The target was a bacterial Tachylectin 2 domain-containing protein, possibly a single domain of it, and the binder was a nanobody.

Target sequence: MSWDVHFINGYSRRVQVAIAFKENGCSQYGRPWGTRGWWVINPGGEVYVLDTNNRYFYYYAEATDGSRLWASPEGPFVPVLQAAFDSCIDIGSTAARNVGMRQRDLEVNNRWRLV

Starting nanobody: QVQLVESGGGLVQAGGSLRLSCAASGFTFSKAASYWYRQAPGKEREWVAAISSSGRRIRYADSVKGRFTISRDNAKNTVYLQMNSLKPEDTAVYYCNVLVDVSDETSSKYWGQGTQVTVSA

The two are predicted to dock like this:
Amino acid sequence: MSWDVHFINGYSRRVQVAIAFKENGCSQYGRPWGTRGWWVINPGGEVYVLDTNNRYFYYYAEATDGSRLWASPEGPFVPVLQAAFDSCIDIGSTAARNVGMRQRDLEVNNRWRLV
Amino acid sequence: QVQLVESGGGLVQAGGSLRLSCAASGFTFSKAASYWYRQAPGKEREWVAAISSSGRRIRYADSVKGRFTISRDNAKNTVYLQMNSLKPEDTAVYYCNVLVDVSDETSSKYWGQGTQVTVSA
């Protein structure tokens, strides 16, 4: 079984999204989790971000003007870059910042609206 | 009203130590993540350290691992950055930053005014 994962921007401003997702190829660097960003979504827009067979994935989102965040105060912390990236959670980068990501359960839903 | 007040900056010689504090008010501190960022003159603001709301998750930028320690005291609504073995390249304005949930799904970030750290050779 696999899910095609989508985000819908239900907010009034442009949003960008980063994800962490199960990726066995990343185990060569540590934990088997990939990181990918950014999808930019205009208000009312929808983007496809991931095809996965893992029940869980993580996301972080922010309005590009800084007016709203979708993040977790508890984490887990995941490195993200300002520029677009497609990497692994345990690959180091001096340019990265760590953000707290929210877990999502794909058995509940595979299309997630940001409001 | 959310307030974040940094203190503890100053001038120190290389190899020295400083402890930064960030006193927080106006939100439930125990439910907020806390971060330290820094910005050197002419450079972009860079992330330094993070501590989760429970204190169970902690991360550091590679440039400060082993030298800096982030901690929190929820009873005092304060986050700390202990900076040891300071180098001239640590010279920057250090900013406290918090992430606070404002709903079940969304969060906001708040910034302090910053405290200057200057490390002389």

The site comprised a stretch of strand and loop from target S67 to F77, a neighbouring segment including R97, N98, R102 and R104, and outlying residues such as R31 and V115. The nanobody began with CDR2 against target P73 to F77, and CDR3 along target R68 to P73 and beside target R102. Numbering is sequential along each chain and follows no antibody scheme. Every effect reported here was computed from a predicted structure, and neither structures nor outcomes were measured.

## Round 1

D101L/T106S/S107A, all in CDR3, ranked lower than the starting design. Leucine at 101 stayed against target P73 but could not form the salt bridge to target R102, and serine at 106 lost target W70. Alanine at 107 kept the backbone pairing with target L69 but gave up hydrogen bonds to target A71 and R102. The cost could not be assigned to one change, and the start remained the working design.

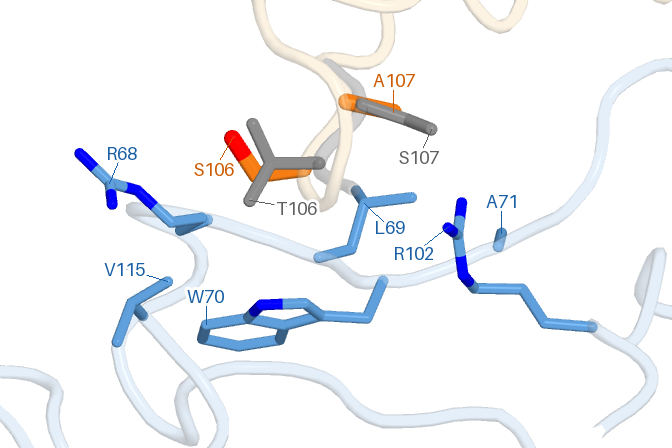
T106S and S107A near target R68, L69, W70, A71 and R102, with old side chains gray, new ones orange and target residues blue. The close-ups each come from a single predicted structure, whose polar contacts are dashed; only those that persist from model to model count as bonds in the text.

## Round 2

S52G/D101E/E105S also ranked lower. Glycine at CDR2 position 52 lost the serine's hydrogen bond to target E74 and most of its contact with target F77. In CDR3, the longer glutamate at 101 kept the charge but not the salt bridge to target R102, while serine at 105 lost the bridge to target R104. Small gains elsewhere apparently did not offset these polar losses.

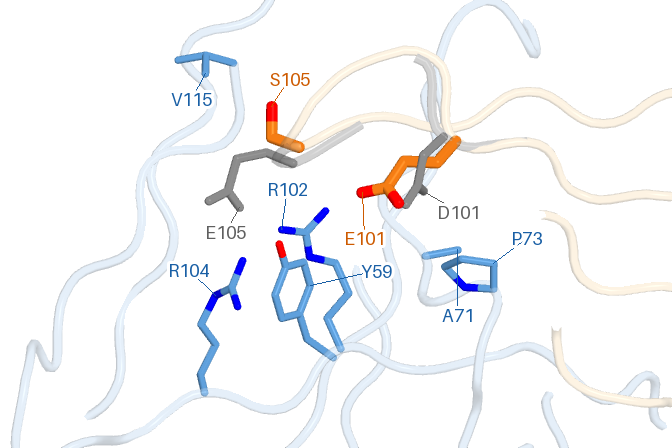
E105S and D101E with target P73, R102, R104 and V115.

## Round 3

The CDR3 changes D104E/S107A/S108K lowered the ranking. Binder position 104 still bonded to target R102 through its backbone, and 108 remained at the fringe of target L69. The visible loss was again the hydroxyl at 107, with its bonds to target A71 and R102, although the accompanying changes could have contributed.

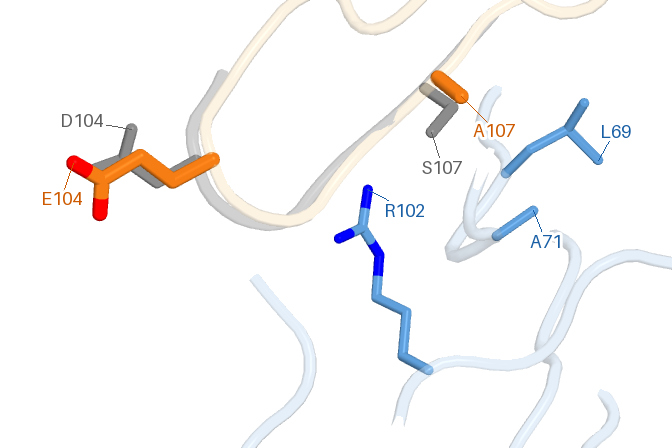
S107A and D104E beside target L69, A71 and R102.

## Round 4

A50M/S52M/S53M ranked far lower, and no reliable complex was predicted. These small CDR2 residues had lain directly against target P73, E74 and F77, with the serines hydrogen-bonding to E74. Methionines probably demanded more room than this close approach allowed.

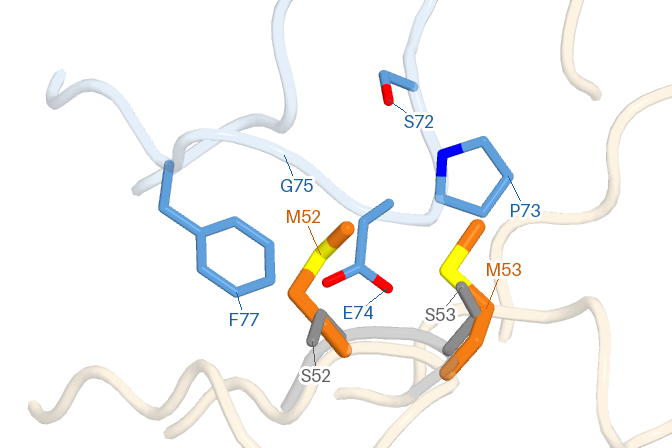
S52M and S53M laid onto the earlier design's pose, near target P73, E74 and F77.

## Round 5

With I51V/S52L the design again ranked far lower and could not be placed with confidence. Binder I51 had only grazed target F77, and valine is a conservative replacement. The likelier cause was leucine at 52, which put a branched hydrocarbon where a small serine had fitted against target E74 and F77.

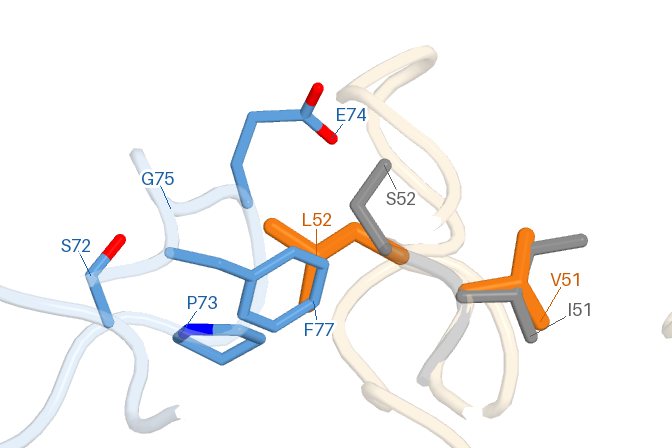
S52L and I51V laid onto the earlier design's pose, beside target E74 and F77.

## Round 6

R56H/R59Y, in CDR2, ranked far lower. Histidine at 56 lost the salt bridge to target E74. Tyrosine at 59 removed a positive charge near target R31 and hydrogen-bonded to the backbone of target F77, but no longer reached target N98. Binder W47 also lost target R97, and binder R57 lost target F77, so the disturbance appeared to outweigh any relief of charge repulsion.

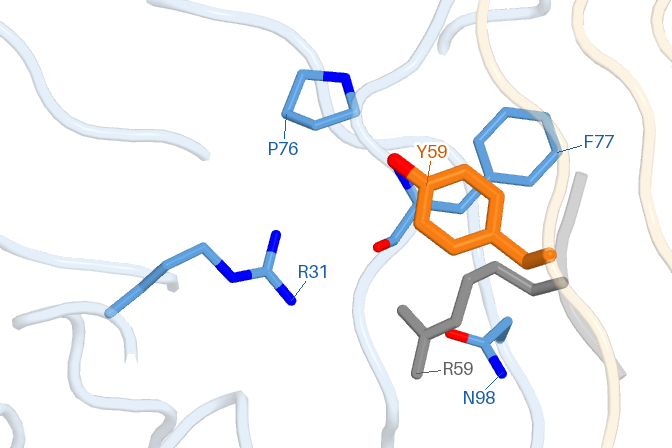
R59Y among target R31, P76, F77 and N98.

## Round 7

K31V/I51W/S54K likewise ranked far lower. Lysine at CDR2 position 54 kept the backbone bond to target E74 but replaced the serine's side-chain bond with simple contact, and binder S52 lost its bond to E74. Binder positions 31, in CDR1, and 51 stayed marginal to the interface. These contacts hardly explained so large a drop; the tryptophan may have strained CDR2 itself.

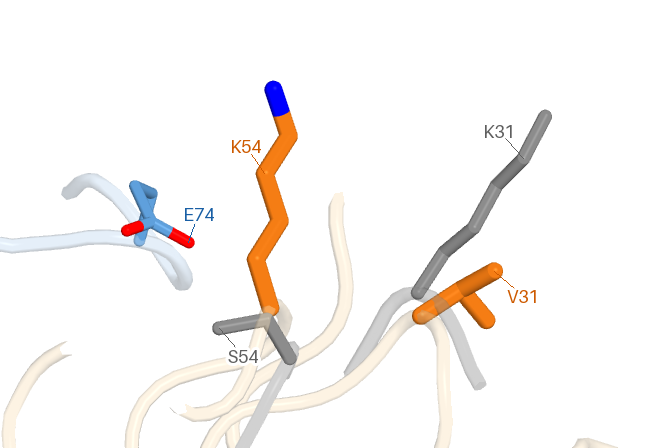
S54K and K31V, with target E74.

## Round 8

A lower ranking followed Y35F/L99A/S107I. Phenylalanine at CDR1 position 35 preserved the contact with target F77. In CDR3, alanine at 99 was too short to cover target A71 and P73 as leucine had, and isoleucine at 107 lost even the backbone pairing with target L69. Binder E105 also lost its backbone bond to target R102, suggesting a loosened loop.

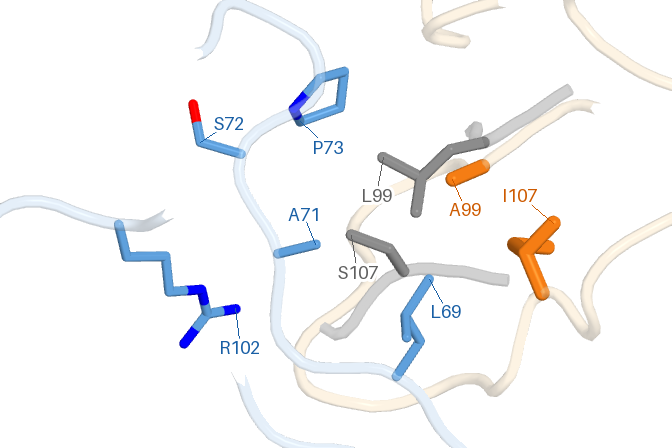
L99A and S107I near target L69, A71, P73 and R102.

## Round 9

S108G/K109Y, at the end of CDR3, ranked far lower. Tyrosine at 109 stayed against target L69 and removed a positive charge near target R97. However, binder W47 lost contact with R97, and binder D101 and E105 lost their bonds to target R102. The bulky ring or the flexible glycine may have shifted the loop.

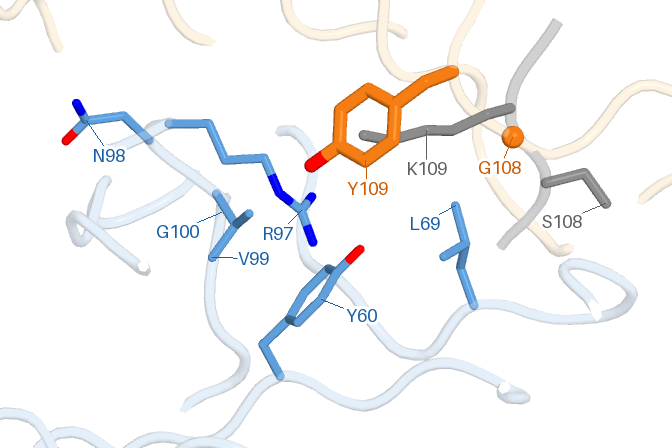
K109Y and S108G near target Y60, L69, R97 and N98.

## Round 10

S52R/D101P ranked far lower and yielded no dependable binding pose. Arginine could in principle pair with target E74, but was probably too long for the space at binder position 52. Proline at 101 removed the acid facing target R102 and would also have constrained the CDR3 backbone.

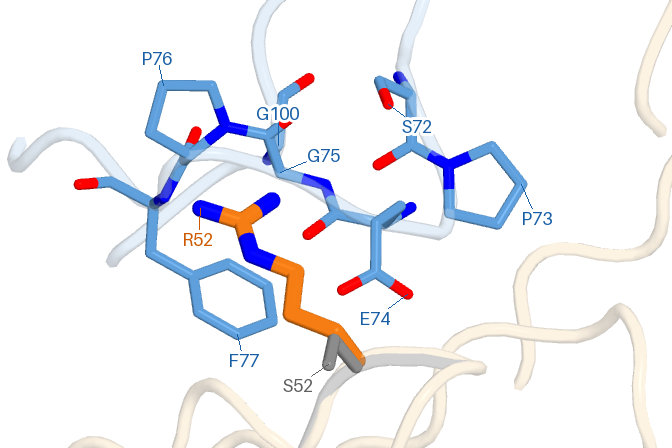
S52R laid onto the earlier design's pose, near target P73, E74 and F77.

## Round 11

V102I/K109S ranked higher and became the working design. Neither valine nor isoleucine at this CDR3 position made a steady target contact. Serine at 109 gave up most of the contact with target L69 but removed the lysine's charge from beside target R97. Relief of repulsion without the bulk of round 9's tyrosine was a plausible reason, though the change was not tested alone. Binder S107 lost its hydrogen bond to target R102, which was evidently dispensable here.

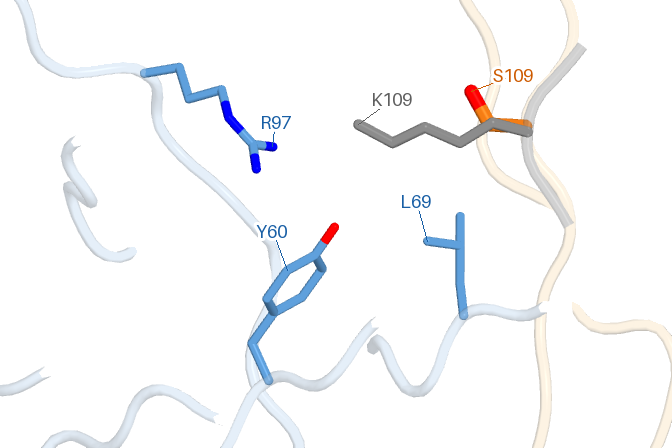
K109S beside target Y60, L69 and R97.

## Round 12

S53A/D101L/T106S ranked higher still and was carried forward as the working design. Alanine at CDR2 position 53 lost a hydrogen bond to target E74 but kept its backbone bond and contact with target P73. Leucine at 101 rested on that proline without the former salt bridge, and serine at 106 retained target R68 and W70. Binder L99 and S109 gained contact with target L69, and binder I102 with target R68.

Closer nonpolar contact may have outweighed the polar losses, which included binder R57's salt bridge to target E74 and binder S107's bond to target A71. D101L and T106S had both been part of the lower-ranked round 1, so their effect apparently depended on the surrounding sequence.

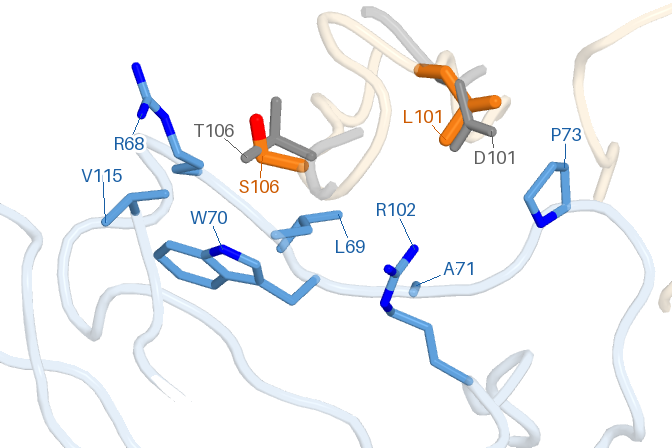
T106S and D101L with target R68, W70, P73 and R102.

## Round 13

L101F/I102L/S109D ranked far lower than the new working design, with no trustworthy pose. These CDR3 positions had touched target P73, R68 and L69, respectively. Phenylalanine may have crowded the proline, and the differently branched leucine may have altered the loop. Aspartate near target R97 might have been expected to help, but the combination left its effect unknown.

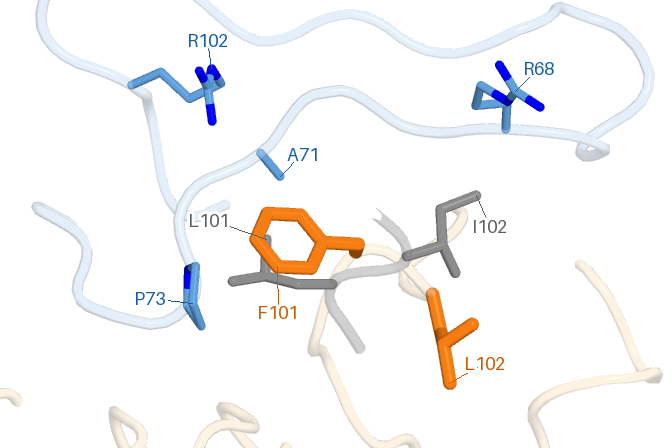
L101F and I102L laid onto the earlier design's pose, near target R68, P73 and R102.

## Round 14

The CDR1 pair K31V/A32R ranked far lower, and the binder's position became uncertain. Both original residues had only brushed target P73, so lost contacts did not explain the result. Arginine in place of a small alanine may have crowded the interface or reshaped CDR1.

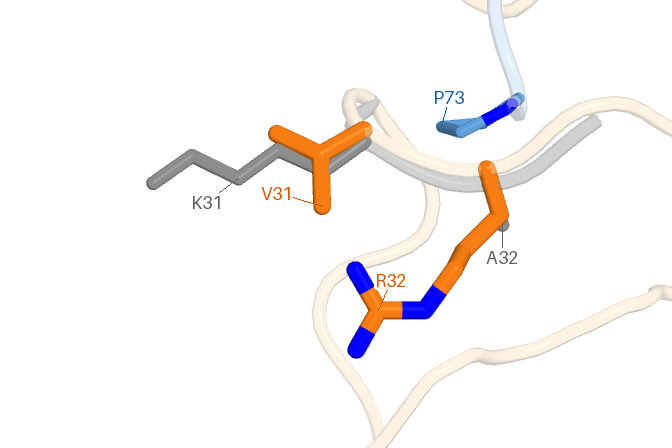
A32R and K31V laid onto the earlier design's pose, beside target P73.

## Round 15

A32E/S52L/S54D also ranked far lower and gave no credible complex. Leucine again enlarged binder position 52, and aspartate at 54 put a negative charge where serine had hydrogen-bonded to the acidic target E74. Glutamate at 32 added another acid near the same target loop. Crowding and repulsion were both plausible.

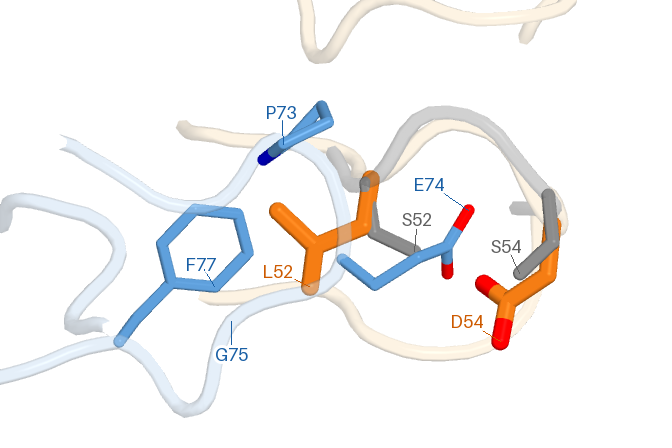
S52L and S54D laid onto the earlier design's pose, near target E74 and F77.

## Round 16

A50Y/S52Y/S107Y produced a far lower ranking, again without a reliable pose. Binder A50 and S52 had sat against target F77, and binder S107 had paired with the backbone of target L69. Aromatic rings at these close approaches probably held the two proteins apart.

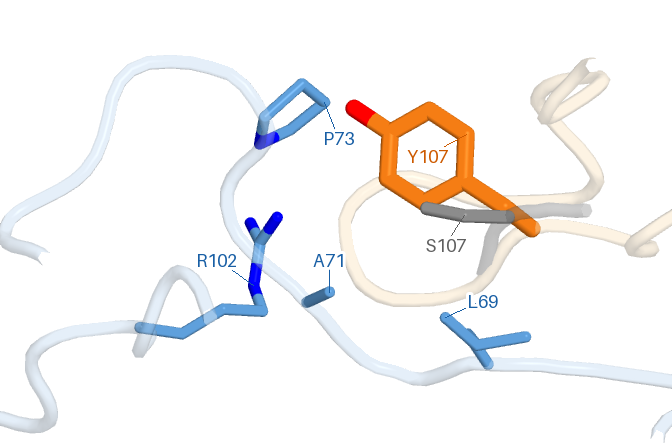
S107Y with target L69, A71, P73 and R102.

## Round 17

S54R/S107G ranked about level with the working design and was not adopted. Arginine at 54 kept the backbone bond to target E74 and formed a salt bridge with it. Glycine at 107 preserved the backbone pairing with target L69 but lost side-chain contact, while binder I102 lost target R68 and binder E105 lost its backbone bond to target R102. A gain in CDR2 may have balanced a loss in CDR3, or both changes may have mattered little.

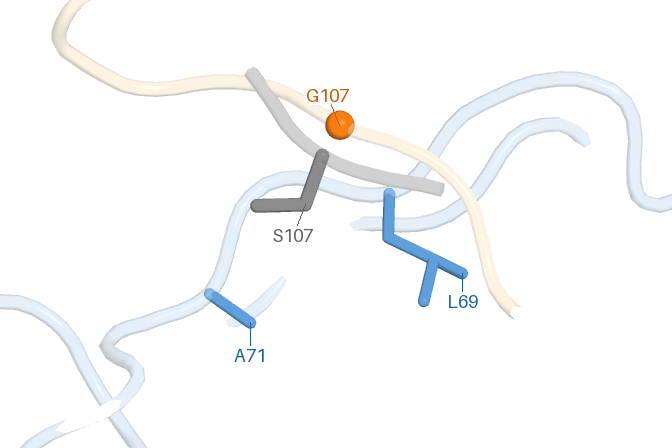
S107G beside target L69 and A71.

## Round 18

R56T/R57S/I102M ranked far lower. Binder R56 was by now peripheral, but binder R57 had lain along target G75, P76 and F77 and bonded to the backbone of target E74; serine kept only the F77 contact. Methionine at 102 lost target R68. CDR3 contacts also shifted, with binder E105 gaining target W70 and V115 but losing its salt bridge to target R104. The long arginine's coverage of the target loop was probably part of the cost.

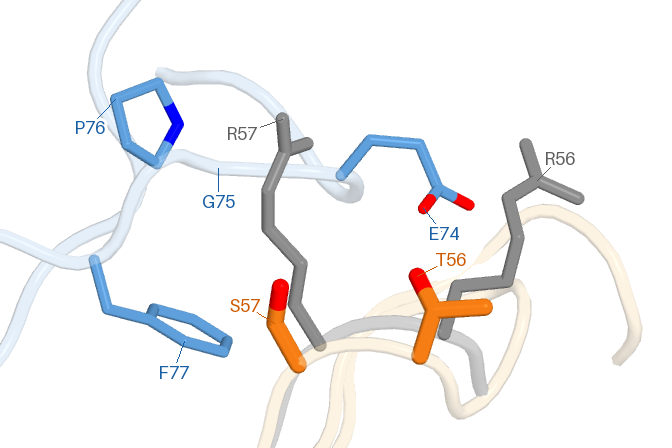
R57S and R56T along target E74, G75, P76 and F77.

## Round 19

I51L/S52L/S107L ranked far lower and moved the binder to a different pose. Leucine at 51 made no steady contact, leucine at 52 met target D90, and leucine at 107 lay against target W33, Y58 and P76. The new contacts suggested that the larger side chains did not fit the original arrangement.

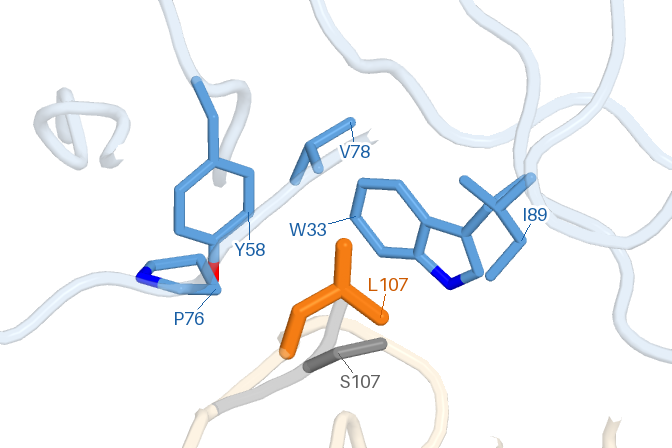
S107L with target W33, Y58 and P76, the old binder laid onto the new pose.

## Final design

The best design was that of round 12, carrying S53A/D101L/V102I/T106S/K109S. It ranked higher than the start, and its interface was predicted with confidence.

Final nanobody: QVQLVESGGGLVQAGGSLRLSCAASGFTFSKAASYWYRQAPGKEREWVAAISASGRRIRYADSVKGRFTISRDNAKNTVYLQMNSLKPEDTAVYYCNVLVLISDESSSSYWGQGTQVTVSA

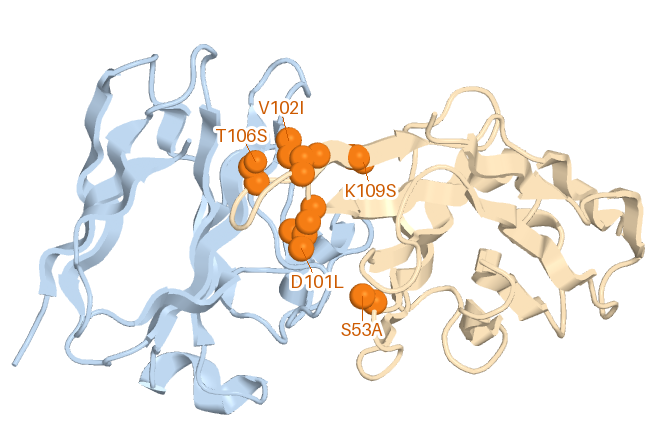
The whole final complex, with the target pale blue, the binder pale orange and side chains that differ from the start as orange spheres.

## What the target wants from a binder

At the target's P73 to F77 segment, the predictions favored small binder residues at 50, 52 and 53, a hydrogen-bond donor at 54 facing target E74, and a long arginine at 57. Binder Y35 and R59 completed the contact with target F77, while framework W47 lay against target R97 and N98.

In CDR3, they favored leucines at 99 and 101 against target P73, isoleucine at 102 and serine at 106 by target R68, and glutamate at 105 facing target R104. Binder position 107 appeared to need a residue small enough to preserve backbone pairing with target L69, and a small neutral residue suited 109, near target R97.

The predictions argued most consistently against bulk at binder position 52, where every enlargement accompanied a far lower ranking, and against large residues at 107. Designs that enlarged binder A32 or replaced the CDR2 arginines also ranked far lower. Because every round combined changes, these preferences remain inferences about predicted binding.